The target is a Halobacterial output domain-containing protein from Haloferacales.

Target sequence: MPDKPSDSLALSEEQKLVTFERHDDALFEDDLLSAFKQADQNLADQDGPMRKFIDFSAVSNLTWENPQLEVRTKVWGYPLRITSDYIIIYSAE

Starting antibody Fv, numbered sequentially along each chain: VH: EVQLQQSGAELVKPGASVKLSCTSSGFIFTRSRMQWVKQRPEEGLEWIGRISPARGNAKYDPKFQGKATITVDTSSNTAYLQLNSLTSEDTALYYCTRRDYYVNIGFQYWGQGTLVTVSA VL: DIQMTQSPASLSASVGETVTITCRASGNVGLNFSWFQQKQGKSPQLLVYSAKKLADGVPSRFSGSGSGTQYSLKINSLQPEDFGTYYCQHDDEPPYTFGGGTKLEIK

The predicted pose of the binder on its target:
Amino acid sequence: MPDKPSDSLALSEEQKLVTFERHDDALFEDDLLSAFKQADQNLADQDGPMRKFIDFSAVSNLTWENPQLEVRTKVWGYPLRITSDYIIIYSAE
Amino acid sequence: EVQLQQSGAELVKPGASVKLSCTSSGFIFTRSRMQWVKQRPEEGLEWIGRISPARGNAKYDPKFQGKATITVDTSSNTAYLQLNSLTSEDTALYYCTRRDYYVNIGFQYWGQGTLVTVSA
Amino acid sequence: DIQMTQSPASLSASVGETVTITCRASGNVGLNFSWFQQKQGKSPQLLVYSAKKLADGVPSRFSGSGSGTQYSLKINSLQPEDFGTYYCQHDDEPPYTFGGGTKLEIK
């Protein structure tokens, strides 16, 4: 288990691949897929579908009106930071 | 093919306001990002702001806060740039440009530019 | 806010030469980075998006590279139609600032 969540999940700005602006008329899953496509990742080589690693409905139902709300997690081994406006993908190493 | 048609050249006096338009042809305007770019004569490109037509929310370079207002009319697929309190420093060519959000291609569609000349 | 420092400001080269234009971001912009070409009297045209991907219709002699804060545009075998001014831009978080431009002149 990581010593601190932020240290293990969002290591540094130098690993940032993509900042993707979320769209209010799109499903979160569609935005997340688009963000990975912008990061030019080979989606066919990934270990299963995105829903294996993140509950889309749970993320969508959060109170995004709070500007301090941030979700940090991993999908396909890539650290993610999700805010009301952005999905930010970092390199997996 | 997406085409961006901008309104005609403007000759205006200092202190006045002007509203420029950019009408987008093509499909699904609300799934795009629109930005406005300023270019003074013989100078580089300067980002003014962008708007998401679906929400109508705009973001600006701090240098243009209070100077510029970006809006959209989704029924006519038109984005607008309003410039207030014009001075000679606002004399420039103003471009609109568009990016569709389901495609990870950058801002690939550019209008022809609208020349604004501020003259006493 | 992220500033884009582009170099050189101007460049003169002969047809057939290979040239490289660079752009440095003051903060990490990752793959949120594009190159544009502007010919005299014309609107800018997208050359490269996502740092490395060529826009439709752009000849393969153009290539983009870089990530993080350091980016380059390389033009192999320079052609007469390549003259003009080149700009970098990031689209990480607003403001989406441009570099100062590189004027490329063909001898």
């Amino acid at each position: 288990m990581p010593d601190k969540p932020s240290d293990s999940l969002a290591l540094s700005e130098e690993q940032k691949l993509v900042t993707f602006e979320r769209h209010d008329d799109a499903l979160f899953e569609d935005d997340l897929l688009s963000a990975f496509k912008q990061a030019d990742q080979n989606l066919a080589d990934q270990d299963g579908p995105m829903r294996k690693f993140i509950d889309f409905s749970a993320v969508s139902n959060l109170t995004w009106e709070n500007p301090q709300l941030e979700v940090r997690t991993k999908v396909w081994g890539y650290p993610l930071r999700i805010t009301s406006d952005y999905i930010i993908i970092y390199s997996a190493e | 093919e997406v085409q961006l048609q901008q309104s005609g050249a403007e000759l205006v006096k200092p202190g006045a306001s002007v509203k420029l338009s950019c009408t987008s042809s093509g499909f699904i305007f609300t799934r795009s990002r629109m930005q406005w770019v300023k270019q003074r004569p013989e100078e580089g490109l300067e980002w003014i702001g962008r708007i998401s037509p679906a929400r109508g929310n705009a973001k600006y370079d701090p240098k243009f806060q209070g100077k510029a207002t970006i809006t959209v009319d989704t029924s006519s697929n038109t984005a607008y740039l309003q410039l207030n309190s014009l001075t000679s420093e606002d004399t420039a060519l103003y471009y609109c440009t568009r990016r569709d959000y389901y495609v990870n291609i950058g801002f690939q569609y550019w209008g022809q530019g609208t020349l604004v000349t501020v003259s006493a | 806010d992220i500033q884009m420092t582009q170099s050189p400001a101007s460049l003169s080269a002969s047809v057939g030469e290979t040239v490289t234009i660079t752009c440095r971001a003051s903060g990490n912009v990752g793959l949120n980075f594009s190159w544009f070409q502007q010919k005299q009297g014309k609107s800018p045209q997208l050359l490269v998006y996502s740092a490395k991907k060529l826009a439709d219709g752009v000849p393969s002699r153009f290539s983009g590279s870089g990530s993080g804060t350091q980016y380059s545009l390389k033009i192999n075998s320079l052609q007469p139609e390549d003259f003009g001014t080149y700009y970098c831009q990031h689209d990480d978080e607003p403001p989406y600032t441009f570099g100062g431009g590189t004027k490329l002149e063909i001898k």

All structures and binding effects here are computed estimates, and only experiments could confirm them.

The first step combines heavy-chain A54Y with light-chain N32Y. A54, in CDR-H2, grazes target D24 and D25, while N32, in CDR-L1, rests against target T19 and hydrogen-bonds to its backbone. With these edits in place, the binder is predicted to fall far short of the reference, at this point the starting design. No reliable pose emerges. Tyrosine may be too large where the asparagine meets the target strand, though either edit could be responsible.

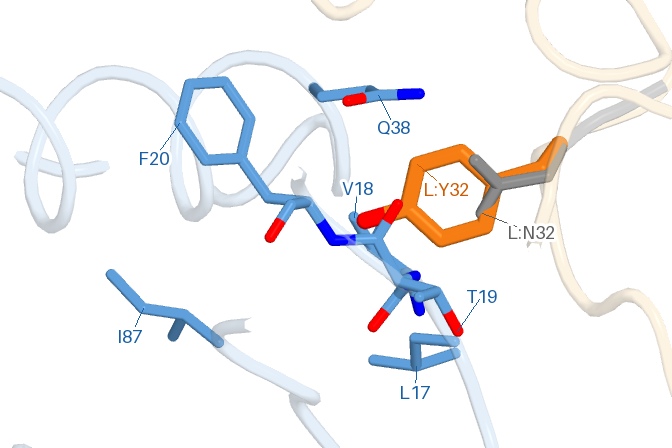
Light-chain N32Y overlaid on the reference pose near target V18, T19 and Q38, with the old side chain gray, the new one orange and the target blue. Dashes in these pictures mark polar contacts in a single prediction; some don't hold up in repeat predictions, and the text doesn't count them.

The next step pairs heavy-chain Y101K with light-chain L31V. Y101, in CDR-H3, lies against target H23 and A26. L31 makes a backbone-to-backbone hydrogen bond with target L17 and touches V18 and A39. Predicted affinity for this variant is higher, and it becomes the reference. V31 keeps the backbone bond and meets target V18 and Q38, while K101 finds no lasting partner. Salt bridges appear from heavy-chain R31 to target D25 and from light-chain E93 to target R81, so the benefit may be indirect.

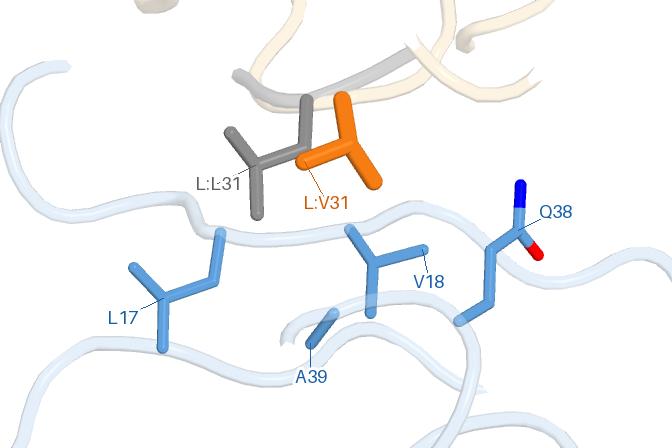
Light-chain L31V beside target L17, V18, Q38 and A39.

Heavy-chain R33S/R55Q replaces two arginines. R33, in CDR-H1, forms salt bridges with target E21, D24 and D85 and hydrogen-bonds to the R22 backbone; R55, in CDR-H2, also pairs with D24 and D85. In a word, the prediction is worse. S33 retains a hydrogen bond to E21, and Q55 only brushes the surface. Withdrawing so much positive charge from an acidic patch is the likely cost.

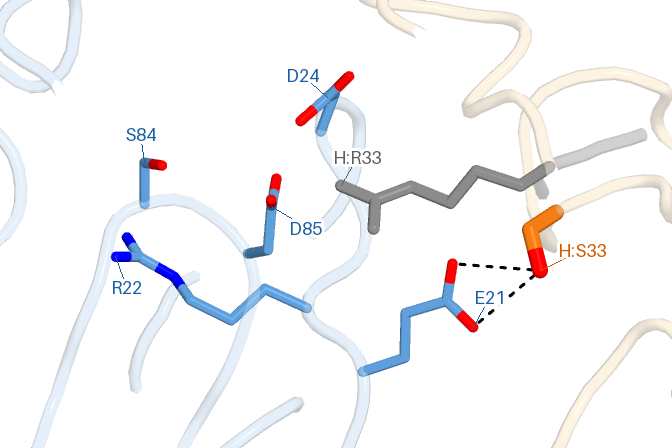
Heavy-chain R33S among target E21, R22, D24 and D85.

Heavy-chain T30I alters a CDR-H1 residue that only skims target D24 and D25. The edited binder is expected to underperform the reference. I30 makes no persistent contact. Although heavy-chain R55 now leans on D24, heavy-chain R31 leaves target H23, and R33 loses its salt bridges to target D24 and D85. A peripheral residue may thus matter through how it positions its neighbors.

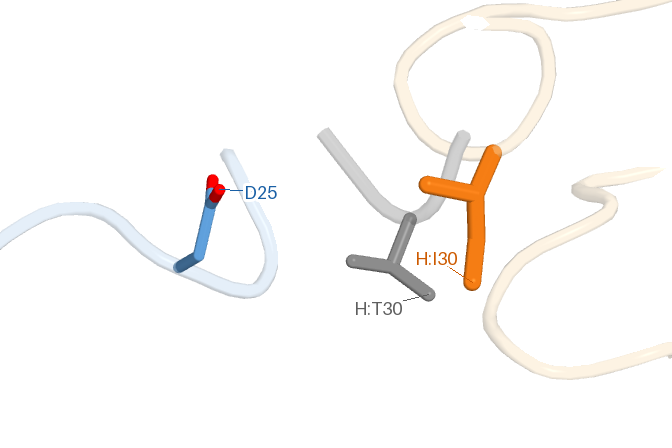
Heavy-chain T30I near target D25.

Light-chain S50K/Y96F removes two hydroxyl groups. S50, in CDR-L2, hydrogen-bonds to target Q38, and Y96, in CDR-L3, to target Y86. Computed affinity is far lower than the reference's, and the complex has no dependable pose. Phenylalanine cannot make the tyrosine's hydrogen bond, and lysine may crowd the space that serine fills, but their effects cannot be separated.

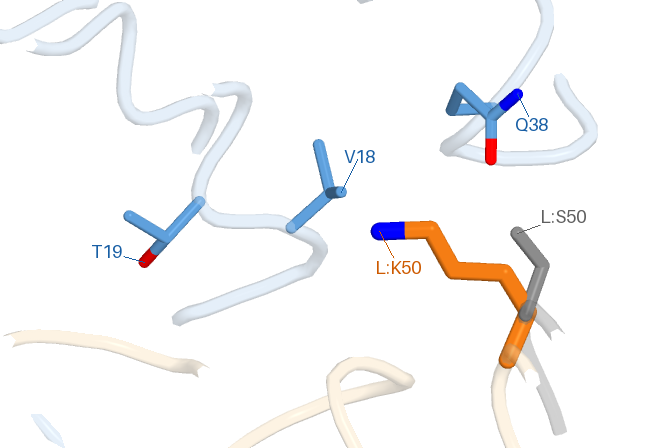
Light-chain S50K near target V18, T19 and Q38.

The following step joins heavy-chain R55T to light-chain P94R. R55 forms salt bridges with target D24 and D85, and P94, in CDR-L3, sits against target Y86. The predicted verdict is better, and both edits enter the reference. R94 pairs with target E21 and D85 and hydrogen-bonds to Y86, including through the backbone. T55 fits against target D24 and D25, hydrogen-bonding to D24, as heavy-chain N57 now does too. Heavy-chain R33 and K101 settle against target H23, while heavy-chain R31 loses H23 and D25, and R33 loses D24. Positive charge has in effect moved between chains, plausibly to a better position, with short polar residues taking over at D24.

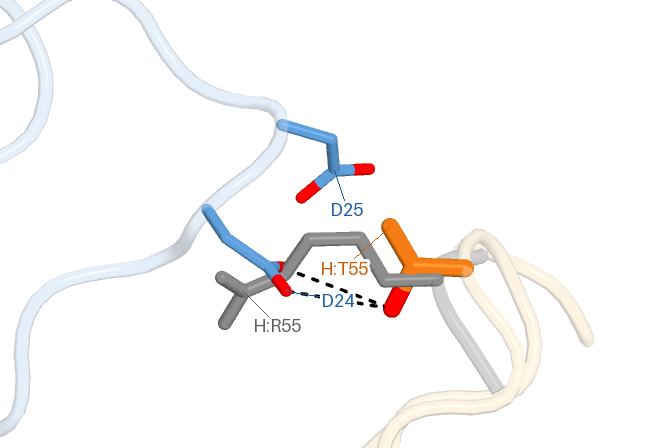
Heavy-chain R55T beside target D24 and D25, with the old binder overlaid on the new pose.

Heavy-chain R33E reverses a charge. R33 lies along target E21 and H23, forming a salt bridge with E21 and hydrogen bonds to H23 and the R22 backbone. With glutamate in place, the binder is predicted to bind less well than the reference. E33 brings its carboxylate close to that of E21, so repulsion probably compounds the lost contacts. This lone edit supports a preference for positive charge here.

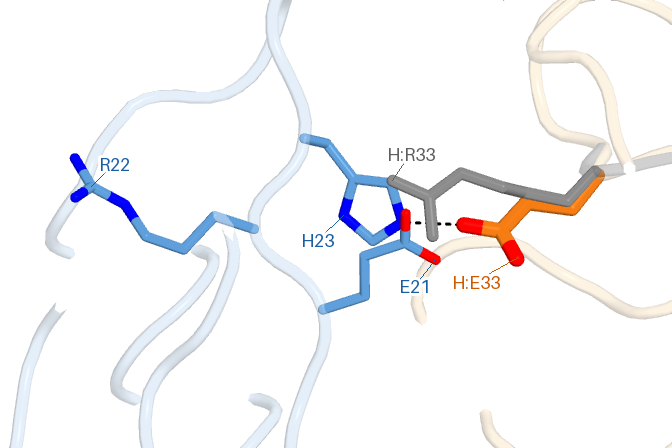
Heavy-chain R33E facing target E21, R22 and H23.

Light-chain G30Y/E93L edits both CDR-L1 and CDR-L3. G30 makes glancing contact with target K16 and L17, and E93 rests on target Y86. Modelled affinity is far below that of the reference, with no trustworthy pose. A ring in place of glycine could obstruct the approach to the target strand or restrict the loop's backbone, while leucine removes a charge near target R81. Either might contribute.

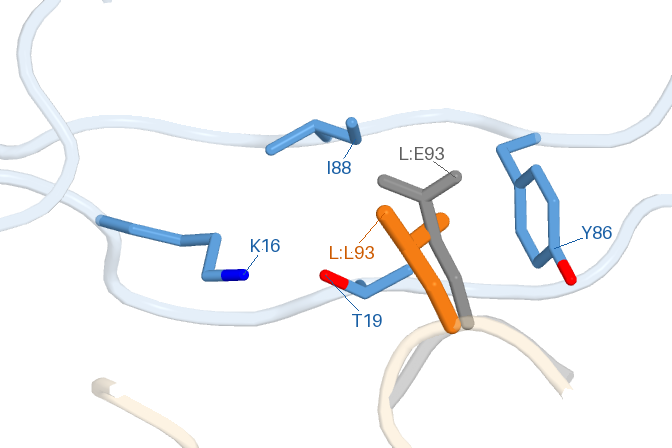
Light-chain E93L near target K16, T19, Y86 and I88.

Light-chain G30F/N32D stays within CDR-L1, changing the glycine beside target K16 and L17 and the asparagine bonded to the target T19 backbone. The computed outcome is much worse, and again no pose is convincing. Aspartate matches asparagine in size but lacks its side-chain hydrogen-bond donor. That loss, the bulk at position 30, or both may disturb the fit along the strand.

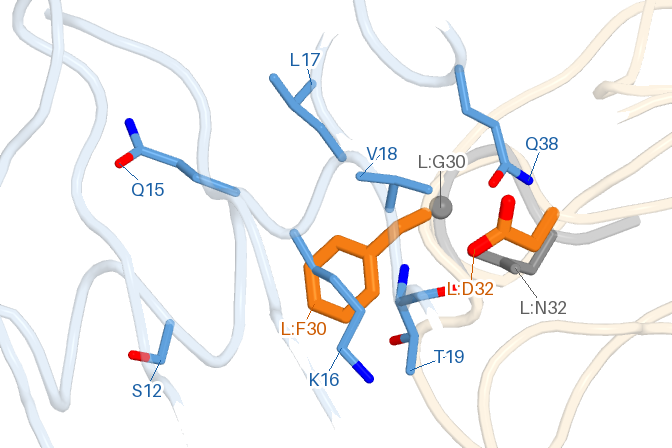
Light-chain G30F/N32D overlaid on the reference pose near target K16, L17, V18 and T19.

Heavy-chain K101Y comes next, with light-chain R94I. In the current reference, K101 touches target H23, bonds to it through the backbone and forms a salt bridge with D25. R94 engages target E21, D85 and Y86. The pair is predicted to underperform the reference. Y101 lies against target F20 and H23, and I94 keeps only the backbone bond to Y86. Heavy-chain R31 and R33 pick up salt bridges to the acidic patch, but heavy-chain T55 loses target D25, N57 loses D24, and R33 loses H23. Nonpolar contact seems a poor exchange for the two positive charges.

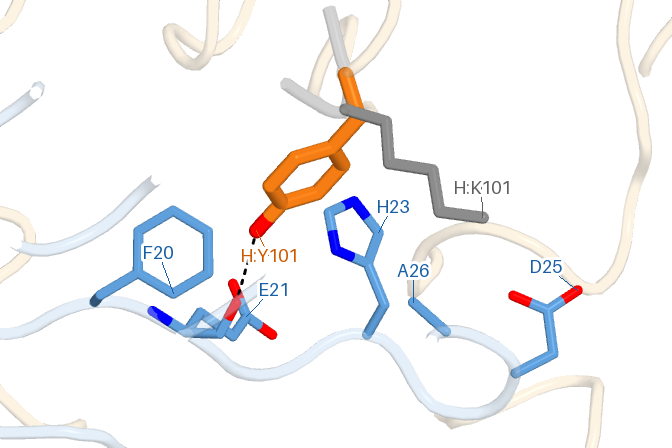
Heavy-chain K101Y among target F20, H23, D25 and A26.

Light-chain N32V/K53Q changes the asparagine at target T19 and a CDR-L2 lysine that here just reaches target Q41. Predicted affinity is far lower than the reference's, and no well-defined pose is found. Valine cannot hydrogen-bond through its side chain. Tyrosine, aspartate and valine at position 32 have each accompanied a lost pose, which suggests that the amide matters, although none was tried alone.

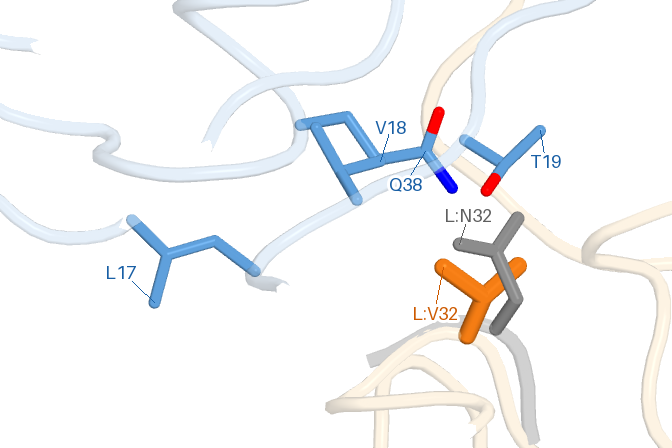
Light-chain N32V overlaid on the reference pose near target L17, V18, T19 and Q38.

Heavy-chain K101T tests on its own the lysine that contacts target H23 and D25. In brief, the predicted result is worse. T101 still touches H23 and hydrogen-bonds to it, but the D25 salt bridge is gone. Since the tyrosine variant also lacks that bridge, a long, positively charged side chain is probably what suits this spot.

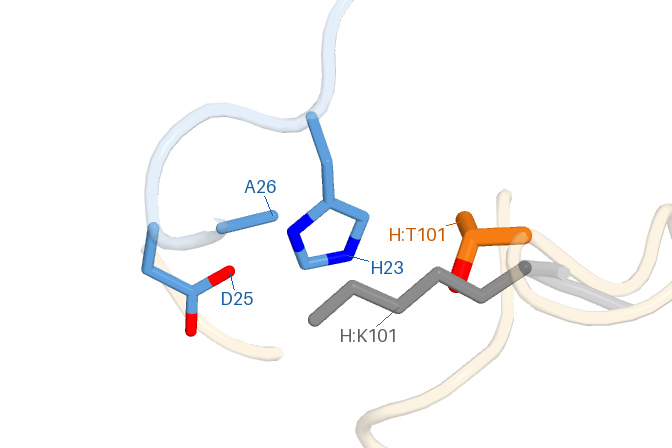
Heavy-chain K101T beside target H23, D25 and A26.

Heavy-chain N57K/N104I replaces two asparagines. N57, in CDR-H2, hydrogen-bonds to target D24, and N104, in CDR-H3, lies against Q38 on a target helix. With these edits, the binder is expected to roughly match the reference, which stays unchanged. K57 forms a salt bridge with D24, and I104 touches target F20 as well as Q38. The new contacts may merely compensate for the cost of shedding water, or the edits may offset each other.

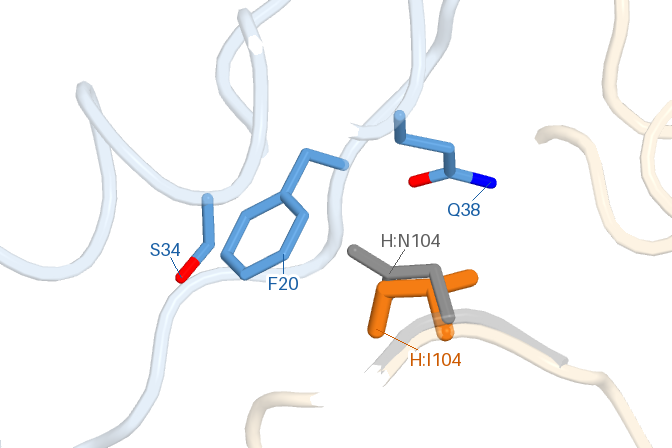
Heavy-chain N104I near target F20, S34 and Q38.

Light-chain G30N/K53R revisits the glycine bordering target K16 and L17 and the lysine at the fringe of target Q41. Computed affinity falls far below the reference's. N30 touches K16 and hydrogen-bonds to its backbone, R53 has no stable partner, and heavy-chain Y102 gains a backbone bond to target Q38. However, backbone bonds from light-chain N28 to K16 and from light-chain V31 to L17 disappear, as does heavy-chain R33's contact with target H23. As with the aromatic replacements, a side chain at position 30 may displace CDR-L1, though a second edit again clouds the inference.

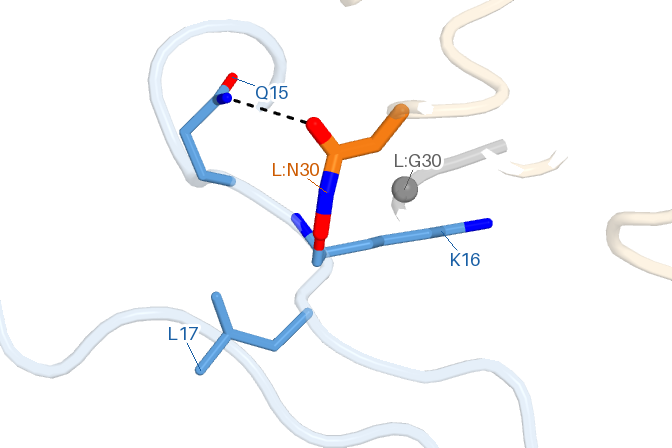
Light-chain G30N beside target Q15, K16 and L17.

Light-chain V31L restores the starting residue where valine touches target V18 and shares a backbone hydrogen bond with L17. The prediction here is better, and this variant becomes the reference. L31 keeps that bond and reaches target L17, V18 and A39, apparently filling the nonpolar space between strand and helix more completely. This suggests that the earlier gain from heavy-chain Y101K with light-chain L31V came from the lysine.

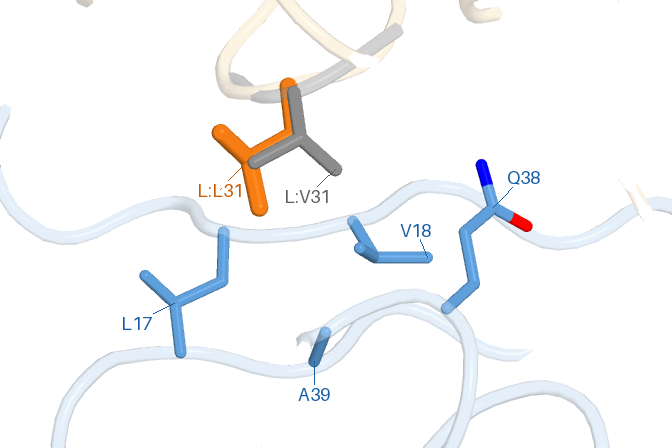
Light-chain V31L among target L17, V18, Q38 and A39.

Heavy-chain R33P is combined with light-chain R94I. Both arginines form salt bridges with target E21; R33 also contacts target R22 and H23, and R94 target D85 and Y86. The binder is predicted to bind far more weakly than the reference. The pose shifts, leaving P33 against E21 and I94 with just its backbone bond to Y86. Heavy-chain T55, N57 and K101 lose contacts with target D25, D24 and H23, respectively. Removing both charges probably loosens the hold on the whole acidic region, and proline may also distort CDR-H1.

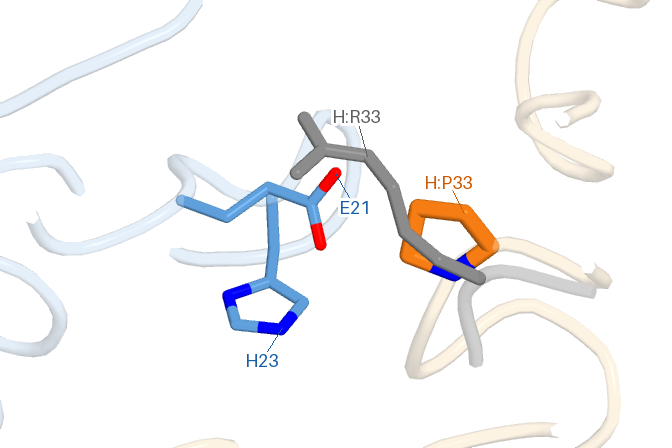
Heavy-chain R33P near target E21 and H23, with the old binder overlaid on the new pose.

The best design overall carries heavy-chain R55T/Y101K and light-chain P94R. It has a confidently modelled interface and is predicted to bind far better than the start.

Its sequence is: VH: EVQLQQSGAELVKPGASVKLSCTSSGFIFTRSRMQWVKQRPEEGLEWIGRISPATGNAKYDPKFQGKATITVDTSSNTAYLQLNSLTSEDTALYYCTRRDKYVNIGFQYWGQGTLVTVSA VL: DIQMTQSPASLSASVGETVTITCRASGNVGLNFSWFQQKQGKSPQLLVYSAKKLADGVPSRFSGSGSGTQYSLKINSLQPEDFGTYYCQHDDERPYTFGGGTKLEIK

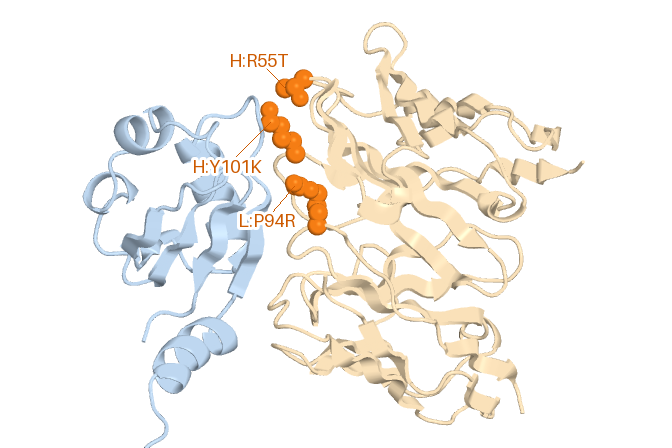
The whole final complex, with the target pale blue, the binder pale orange and side chains that differ from the start as orange spheres.

On the acidic side of this target, the predictions favor well-placed positive charge. Heavy-chain R33 and R50 and light-chain R94 converge on target E21, R94 also reaches D85, and heavy-chain K101 pairs with target D25. Short polar residues at heavy-chain 55 and 57 serve target D24, and light-chain Y96 adds a hydrogen bond to E21. The target's basic K16 and R81 are met by light-chain D92 and E93.

Along the target strand from L17 to T19, the predictions favor a close backbone fit, with leucine at light-chain 31 and, on the evidence of paired edits, glycine at 30 and asparagine at 32. They disfavor added bulk at those two flanking positions, isoleucine at heavy-chain 30, changing light-chain S50 and Y96 together, and neutralizing or reversing the charges that face target E21 and D25.